# Reshaping a nanobody against a Lysobacter TfoX-domain protein

The target is a TfoX N-terminal domain-containing protein from Lysobacter, possibly just one domain of it. The binding site spans strands, loops and a helix, and mixes nonpolar side chains with charged ones.

Target sequence: MPDSKPPRHIPRDGAFSGLSMPAVAHLLADGDRIVGGIARRYGEYALVLGGRVMASTESPGMAIAMLRHARVTLSSGPVPLSIDIAPDLQLPAMEEAASEGMELEAWLAALETERRERADGRGATRQ

The binder, a 113-residue nanobody, starts as: EVQLVESGGGVVQPGGSLRLSCVASRIISNLVFMAWYRQTPGNQRDWLATIPNDGVAWYADSVKGRFTVSRDNAKNTVYLQMNSLRPEDTALYYCRDIINDYWGQGTLVTVSS

Backbone model:
């Protein structure tokens, strides 16, 4: 019998893989089911939930922060979602934190604060 | 802003079934994750199930196997099918757009003989 692998293609209207972008992190529900993640394309990181691009950023740390927020938001109640982060995202995020003089977790906490401020002031320019 | 309106609540006997509906005021296919919650007086809202736009839901252990969530994007509606109802399922039931944190007003389900 062939080995059971996650399909490369899930129905396009709800599938992460339907975006033709390499995943560098997954958000997992109910065991191993992919419900979102971070895709990498053209020097950017895109947050994908339910096969739809929700946001993008050039910052690998911000990508992780956004994914962690999505996990918390979608993990209502006692059913935890999990995150699986590939080295292709983890290592650049650690390098970014180091360039800010921080350990990764401290840097991610600072970025979560920034993410919250952007969400509250949607459309505001910070640069 | 989206308005969410739940309906279909009522009184049923133990072992009975009921289907709740949640109608959204704008195109529901843009609401990536919809969820059902319930609340008893004096308690926090309990999460029951989440359904993404691809239609494959996941459930709280307390309702897994008895409740089924589905969505009909053409009707801008999310459904909660409740089977094998028990008195402890008596609650006010809410739907929610998780990402945007919009809630409906709730629909009351009472399970009693």
């Amino acid at each position: 019998m062939p080995d059971s692998k996650p399909p490369r293609h899930i129905p396009r209207d709800g599938a992460f893989s339907g975006l033709s972008m390499p995943a560098v992190a997954h958000l997992l529900a109910d065991g191993d089911r992919i419900v979102g993640g971070i895709a990498r394309r053209y020097g950017e990181y895109a947050l994908v939930l339910g096969g739809r691009v929700m946001a993008s950023t050039e910052s690998p740390g911000m990508a992780i922060a956004m994914l962690r927020h999505a996990r918390v938001t979608l993990s209502s109640g006692p059913v935890p979602l999990s995150i699986d982060i590939a080295p292709d995202l983890q290592l650049p995020a650690m390098e970014e934190a180091a360039s800010e003089g921080m350990e990764l977790e401290a840097w991610l906490a600072a970025l979560e604060t920034e993410r919250r401020e952007r969400a509250d002031g949607r459309g505001a320019t910070r640069q | 802003e989206v308005q969410l309106v739940e309906s279909g609540g009522g009184v049923v006997q133990p072992g009975g079934s009921l289907r709740l509906s949640c109608v959204a005021s704008r195109i529901i296919s843009n609401l990536v994750f919809m969820a059902w919650y319930r609340q008893t007086p004096g308690n926090q809202r309990d999460w029951l199930a989440t359904i993404p736009n691809d239609g494959v839901a996941w459930y709280a252990d307390s309702v897994k196997g008895r409740f089924t969530v589905s969505r009909d994007n053409a009707k801008n509606t999310v459904y909660l099918q409740m089977n094998s109802l028990r008195p402890e399922d008596t609650a006010l039931y809410y739907c929610r757009d998780i990402i945007n944190d919009y809630w409906g007003q709730g629909t009351l389900v009472t399970v009693s003989s």

Numbering runs sequentially along each chain, without an antibody scheme. Each round makes one or two swaps in the template, meaning the best binder so far. All structures and effects on binding come from a computer model's assessment of the interface, not from measurement.

## R96D

Arg96, in the binder's CDR3, only grazes target Ser76. True or false: the R96D variant is predicted to bind less tightly than the template.

True, and it is dropped. The model cannot place it reliably. One light contact hardly explains this, though the reversed charge may matter.

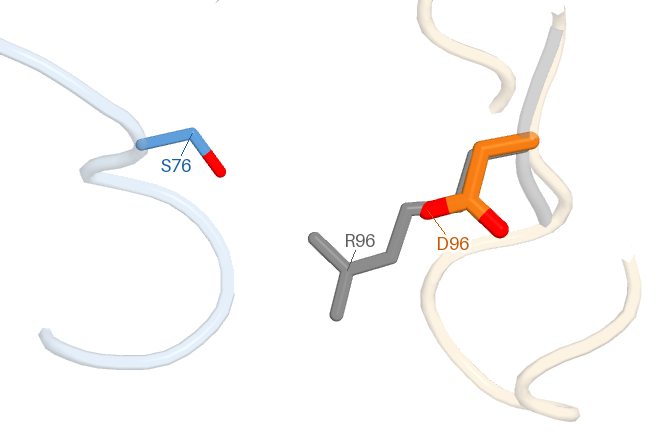
R96D laid onto the earlier pose near target Ser76, with the old side chain gray, the new one orange and the target blue. Only one of the repeated predictions is pictured each time, with dashes for its possible hydrogen bonds; only those that persist from model to model count as bonds in the text.

## P52I/N53F

In CDR2, Pro52 has no lasting contact, while Asn53 lies against target Gly50 and hydrogen-bonds to its backbone. Is P52I/N53F an upgrade?

Yes, a predicted upgrade, and it becomes the template. Ile52 brushes target Arg33 and Val35, and Phe53 covers target Gly14, Ala15, Val35 and Gly50. The binder shifts, gaining hydrogen bonds from Thr50 to the target's Gly77 backbone and from Trp58 to target Asp30, but losing one from Tyr37 to target Ser76. Burying more nonpolar surface may outweigh the polar contacts given up.

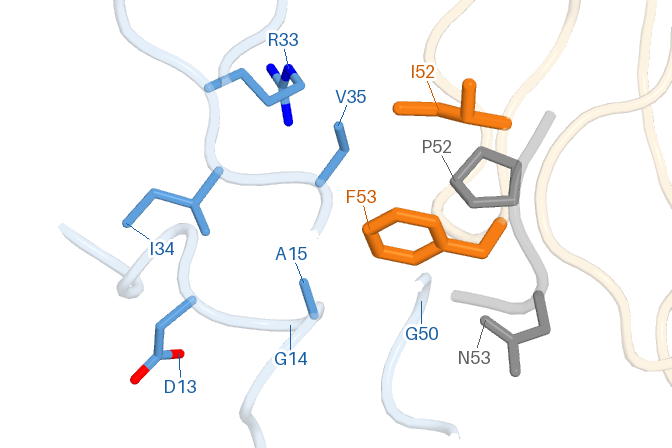
N53F and P52I with target Gly14, Ala15, Arg33, Val35 and Gly50.

## I52Y/I98A

Ile52 lightly meets target Arg33 and Val35, and CDR3's Ile98 rests on target Leu74. Does the I52Y/I98A variant retain less affinity than the template?

Yes, far less is predicted, and no dependable binding position emerges. Tyrosine may crowd the strands, or alanine may leave Leu74 uncovered.

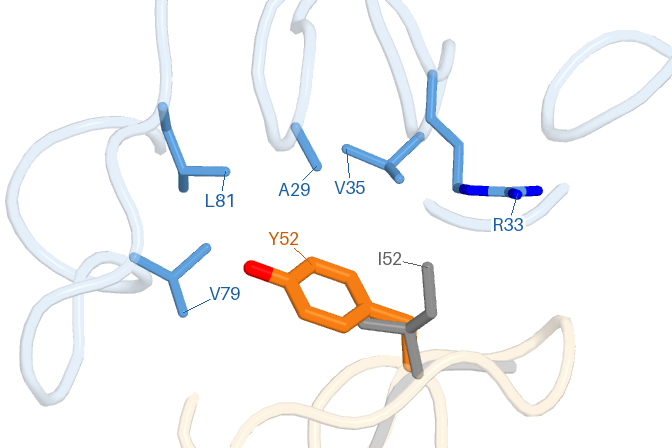
I52Y with target Ala29, Arg33, Val35, Val79 and Leu81.

## V32L

Val32, in CDR1, just reaches target Leu49 and Gly50. How does V32L look for binding?

Promising: predicted binding improves greatly, and the swap joins the template. Leu32 settles against target Arg52. Arginine has a hydrocarbon stem beneath its charged tip, and leucine's extra length probably closes a gap that valine leaves open.

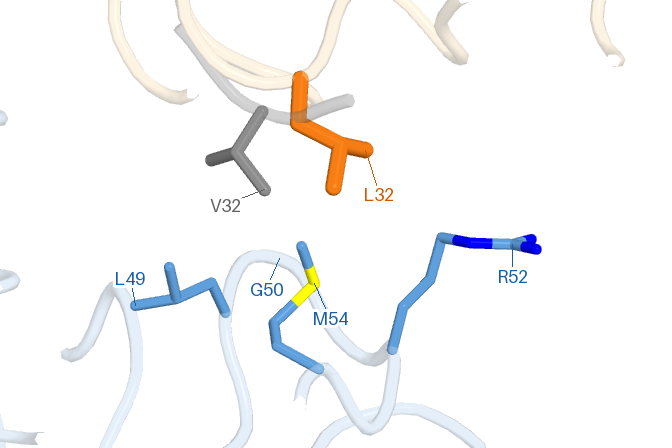
V32L with target Leu49, Gly50, Arg52 and Met54.

## F33N/I98V

CDR1's Phe33 lies across target Val35, Leu49 and Leu74, and Ile98 also contacts Leu74. Does F33N/I98V give better affinity than the template has?

No, much poorer predicted affinity, with no trustworthy pose. Both swaps remove hydrocarbon from the same greasy patch, and polar asparagine is probably a poor match for it.

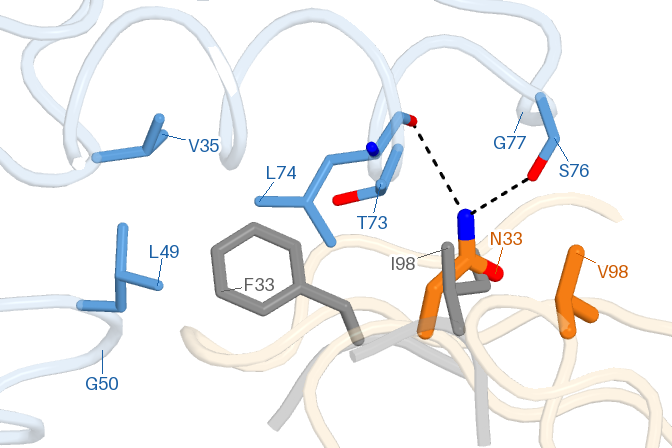
F33N and I98V with target Val35, Leu49 and Leu74.

## F53N/I98H

Phe53 covers target Val35 and Gly50, while Ile98 sits against target Leu74. True or false: the F53N/I98H variant binds less tightly than the template.

True, much less tightly in the model. Asn53 regains its hydrogen bond to the Gly50 backbone, but His98 only skims target Thr73, Leu74 and Ser76. The binder moves, and its Tyr37 and Thr50 lose hydrogen bonds. The restored bond apparently cannot make up for these losses and the thinner nonpolar contact.

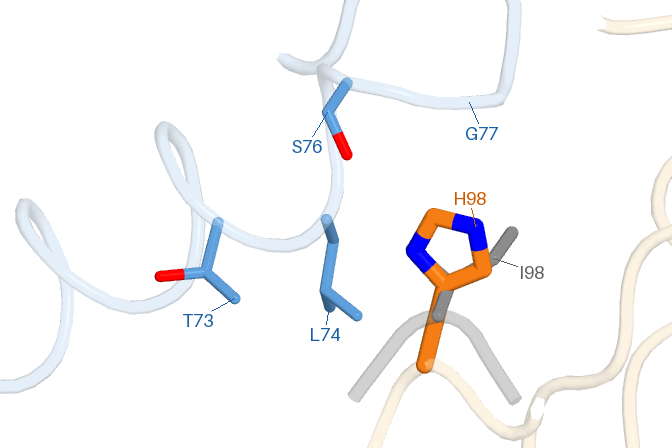
I98H with target Thr73, Leu74, Ser76 and Gly77.

## L32R/V56F

Leu32 leans on target Arg52, and CDR2's Val56 on target Arg33. Is L32R/V56F an upgrade?

No, a steep predicted downgrade, leaving the pose uncertain. Arg32 would bring a positive charge toward the target's Arg52, and Phe56 may be too bulky. Either could be responsible.

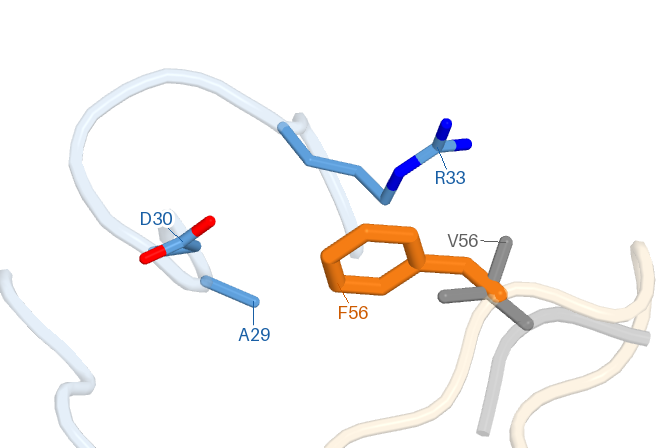
V56F with target Ala29, Asp30 and Arg33.

## W58Y/I99W

CDR2's Trp58 contacts target Ala29, Asp30 and Val79, with a hydrogen bond to Asp30. CDR3's Ile99 meets target Leu49 and Met54. Does the W58Y/I99W variant retain less affinity than the template?

No, it is predicted to hold more, and both swaps carry forward. Tyr58 hydrogen-bonds to target Asp30 and Arg33 and lies against Val79 and Pro80. Trp99 keeps isoleucine's partners and adds target Leu47, His69, Ala70, Thr73 and Leu74. Tyrosine's hydroxyl can both donate and accept hydrogen bonds, while tryptophan's broad ring seems to fill the space between strands and helix. Their separate contributions are unknown.

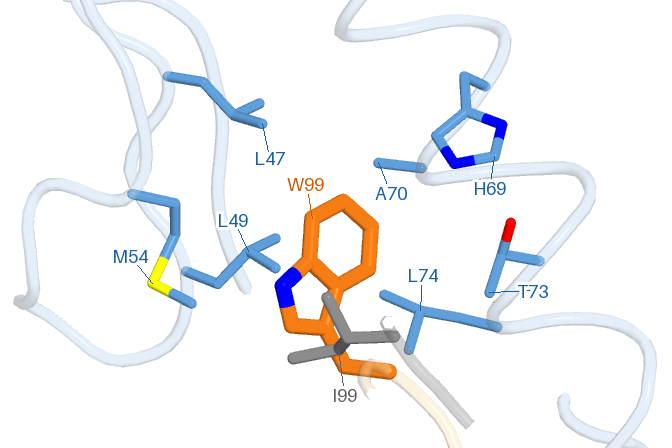
I99W with target Leu47, Leu49, Met54, His69, Ala70, Thr73 and Leu74.

## L32V/D54N

Leu32 now contacts target Leu49, Arg52 and Met54, and CDR2's Asp54 forms a salt bridge with target Arg33. How does L32V/D54N look for binding?

Poor; predicted binding deteriorates. Val32 keeps only Leu49, and neutral Asn54 merely brushes Arg33. The shorter reach and the missing charge may both cost something.

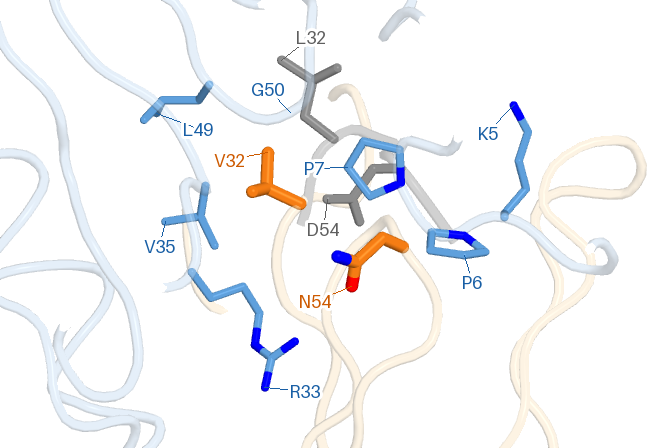
L32V and D54N with target Arg33, Val35, Leu49 and Gly50.

## D54Y/Y58L

Asp54 pairs with target Arg33, and Tyr58 hydrogen-bonds to both that arginine and target Asp30. Does D54Y/Y58L give better affinity than the template has?

No, far poorer computed affinity, and the model finds no convincing fit. Tyrosine lacks aspartate's charge and leucine has no hydroxyl, so the polar network around Arg33 probably comes apart.

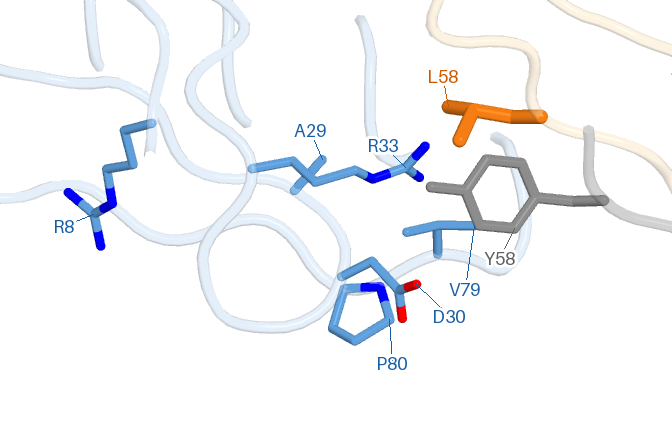
Y58L with target Asp30, Arg33, Val79 and Pro80.

## D54S/Y58W

Asp54 and Tyr58 share target Arg33, through a salt bridge and a hydrogen bond respectively. True or false: the D54S/Y58W variant binds less tightly than the template.

True, by a wide predicted margin. Ser54 just grazes target Gly50, and Trp58 lies against target Ala29, Asp30, Val35 and Leu81 without hydrogen-bonding. The binder shifts, and its Trp47 and Thr50 lose their bonds to the target's Gly77 backbone. Ring contact seems unable to replace these polar links.

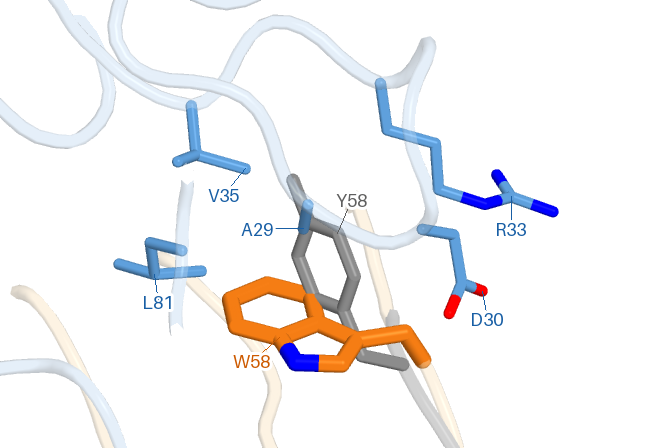
Y58W with target Ala29, Asp30, Arg33, Val35 and Leu81, the old binder laid onto the new pose.

## Y58V/R96N

Besides bonding to target Asp30 and Arg33, Tyr58 rests on target Val79 and Pro80. Arg96 now hydrogen-bonds to target Ser76. Is Y58V/R96N an upgrade?

No, a large downgrade in the model. The pose changes, with Val58 faintly touching target Gly77, Pro78 and Val79, and Asn96 holding no stable contact. Both replacements are probably too short to reach the old partners.

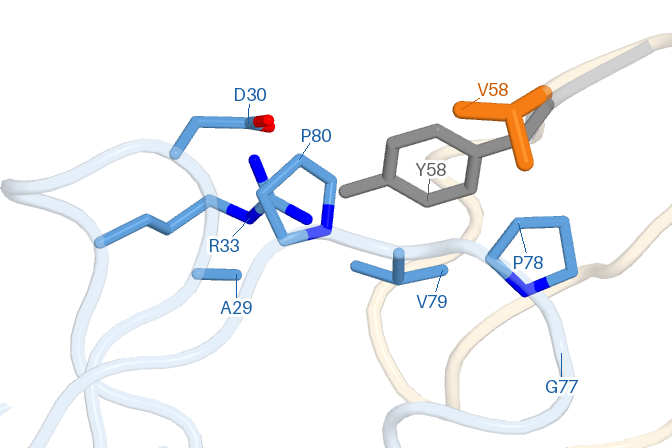
Y58V with target Asp30, Arg33, Gly77, Pro78, Val79 and Pro80.

## L32R/R96Y

Leu32 nestles among target Leu49, Arg52 and Met54, and Arg96 bonds to target Ser76. Does the L32R/R96Y variant retain less affinity than the template?

Yes, it is expected to retain far less, and cannot be placed with confidence. Both Arg32 variants behave this way, consistent with repulsion from target Arg52, but each carries a second swap that could be to blame.

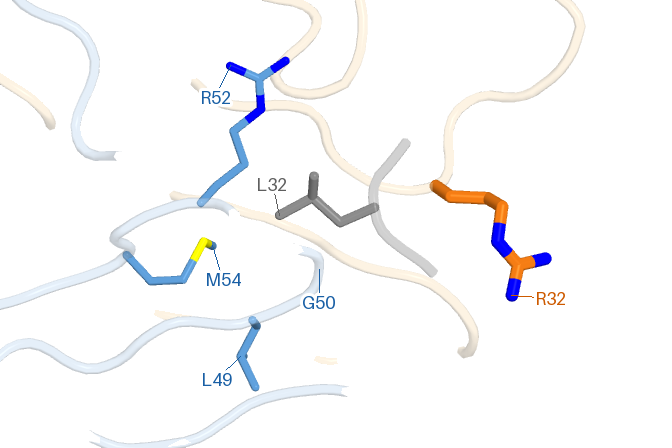
L32R with target Leu49, Gly50, Arg52 and Met54.

## Y59I

Tyr59, in CDR2, makes no consistent contact with the target. How does Y59I look for binding?

Unremarkable, with predicted binding about unchanged, so the template stays. The pose shifts, and Ile59 touches target Asp3 and hydrogen-bonds to it through the binder's backbone. Asp3 lies near the chain's end, where flexibility may make a contact worth little.

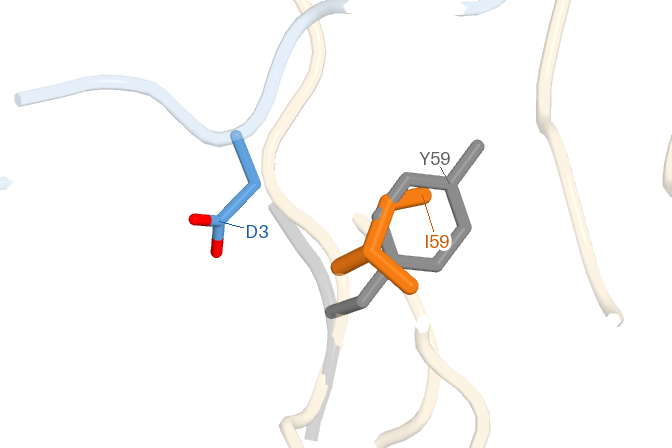
Y59I with target Asp3.

## F53G

Phe53 lays its ring against target Val35 and Gly50. Does F53G give better affinity than the template has?

No, much poorer predicted affinity. Gly53 scarcely reaches Gly50, the binder moves, and its Trp47 loses hold of target Gly77. This lone swap shows that Phe53 matters in the model, probably by covering Val35, though glycine may also loosen the loop.

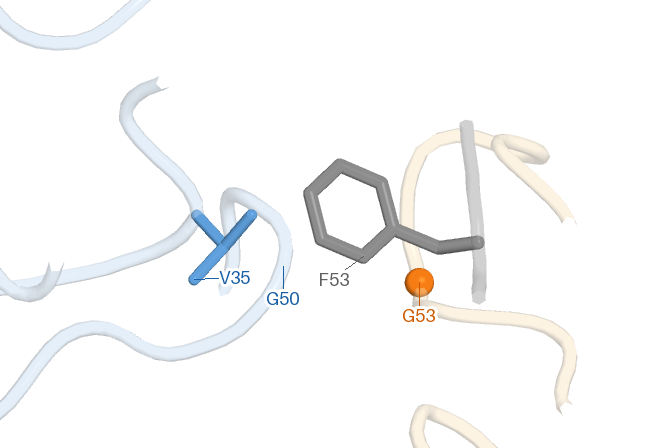
F53G with target Val35 and Gly50.

## I52F/D54P

Ile52 now sits against target Val79, and Asp54 makes its salt bridge to target Arg33. True or false: the I52F/D54P variant binds less tightly than the template.

True, the predicted loss is large. Phe52 spreads over target Ala29, Val35, Val79 and Leu81, but the binder's Phe33 and Phe53 both lose Val35, and Pro54 has no lasting partner. The new ring may simply displace its neighbours, while proline removes the charge and constrains the backbone.

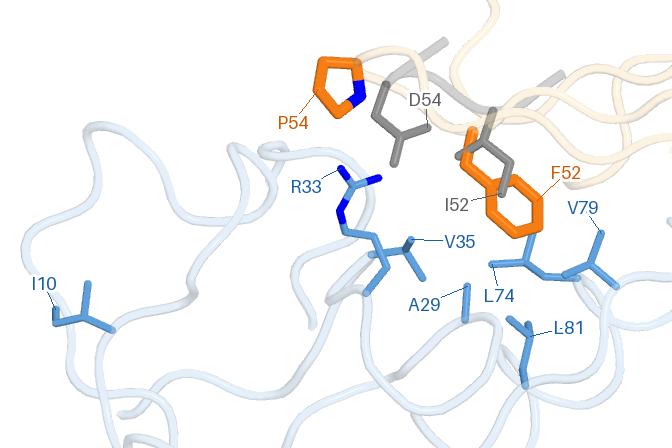
I52F and D54P with target Ala29, Arg33, Val35, Val79 and Leu81.

## F33M/V56P

Phe33 bridges target Val35 and Leu74, and Val56 rests against target Arg33. Is F33M/V56P an upgrade?

No, a major predicted downgrade. Met33 keeps Leu74 but trades Val35 for target Val79, while Pro56 still meets Arg33. As the binder shifts, its Phe53 loses Val35 and its Trp47 loses target Gly77. Flexible methionine may brace the interface less well than a ring, or proline may distort CDR2.

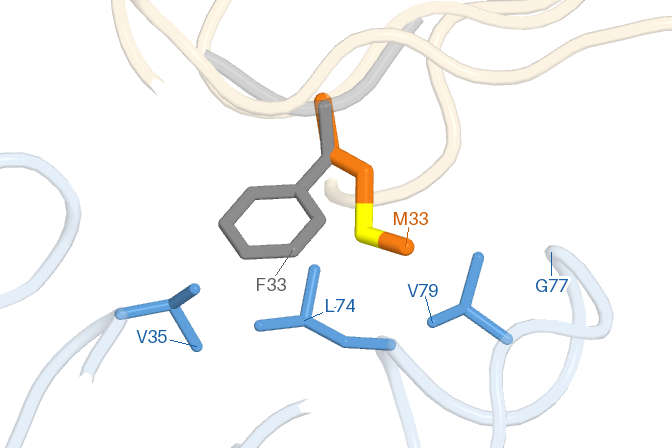
F33M with target Val35, Leu74, Gly77 and Val79.

## D54S/Y58F

Asp54 offers target Arg33 a negative charge, and Tyr58 hydrogen-bonds to target Asp30 and Arg33. Does the D54S/Y58F variant retain less affinity than the template?

Yes, far less by prediction. Phe58 still lies against target Asp30 and Val79 but makes neither hydrogen bond, and Ser54 only brushes Arg33. The binder's Trp99 also loses target Leu47 and His69. Since the ring remains, the missing hydroxyl and charge are the likely causes.

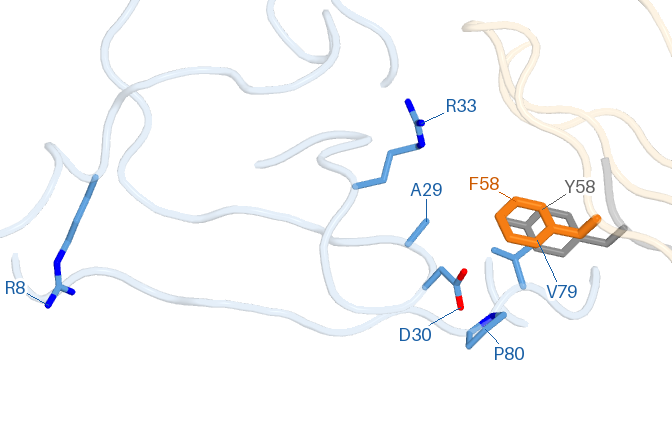
Y58F with target Asp30, Arg33, Val79 and Pro80.

## T50H/F53E

CDR2's Thr50 hydrogen-bonds to the target's Gly77 backbone, and Phe53 covers target Val35 and Gly50. How does T50H/F53E look for binding?

Poor; modelled binding deteriorates sharply, and no reliable pose is found. Histidine may be too large for threonine's place, and glutamate would press a charge against nonpolar surface.

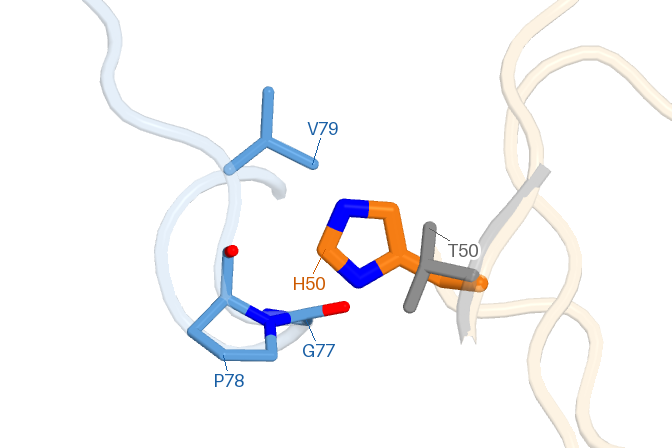
T50H laid onto the earlier pose, with target Gly77, Pro78 and Val79.

## What does this target want from a binder?

The best design is the template from round 8, carrying V32L/P52I/N53F/W58Y/I99W. Its interface is modelled with confidence, and it is predicted to bind far better than the starting nanobody.

Its sequence: EVQLVESGGGVVQPGGSLRLSCVASRIISNLLFMAWYRQTPGNQRDWLATIIFDGVAYYADSVKGRFTVSRDNAKNTVYLQMNSLRPEDTALYYCRDIWNDYWGQGTLVTVSS

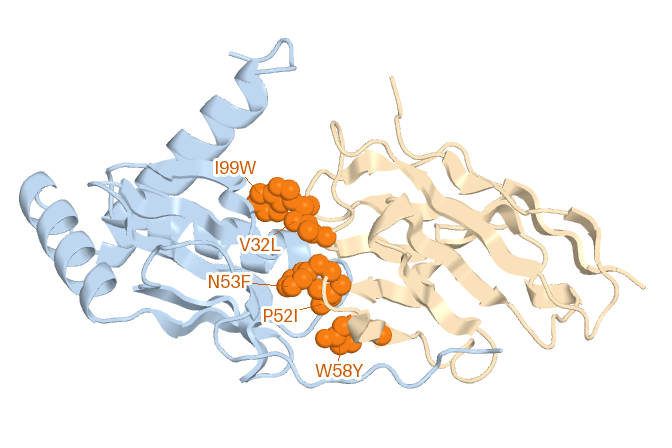
The final complex, with the target pale blue, the binder pale orange and side chains that differ from the start as orange spheres.

The predictions favor well-fitted nonpolar side chains across the target's strands and helix. On the binder, that means leucine at 32 against target Leu49, Arg52 and Met54, and phenylalanines at 33 and 53 sharing target Val35. It also means isoleucines at 52 and 98 against target Val79 and Leu74 respectively, and tryptophan at 99 spanning strands and helix. Leu32 and Phe53 have the clearest support, from single swaps.

They also favor specific polar partners. The binder's Asp54 supplies a negative charge for target Arg33, with Val56 alongside, and its Tyr58 bonds to target Asp30 and Arg33. The binder's Trp47 and Thr50 hold the target's Gly77 backbone, and its long Arg96 reaches target Ser76.

The predictions argue against shrinking the nonpolar anchors or making them polar, and against reversing the charge at binder position 96. Arginine at 32, rings at 52 and 56, and loss of the charge at 54 or the tyrosine at 58 in the final design also look unfavorable, though these come only from paired swaps. Extra contacts alone, like those of Phe52 or Ile59, do not guarantee better predicted binding.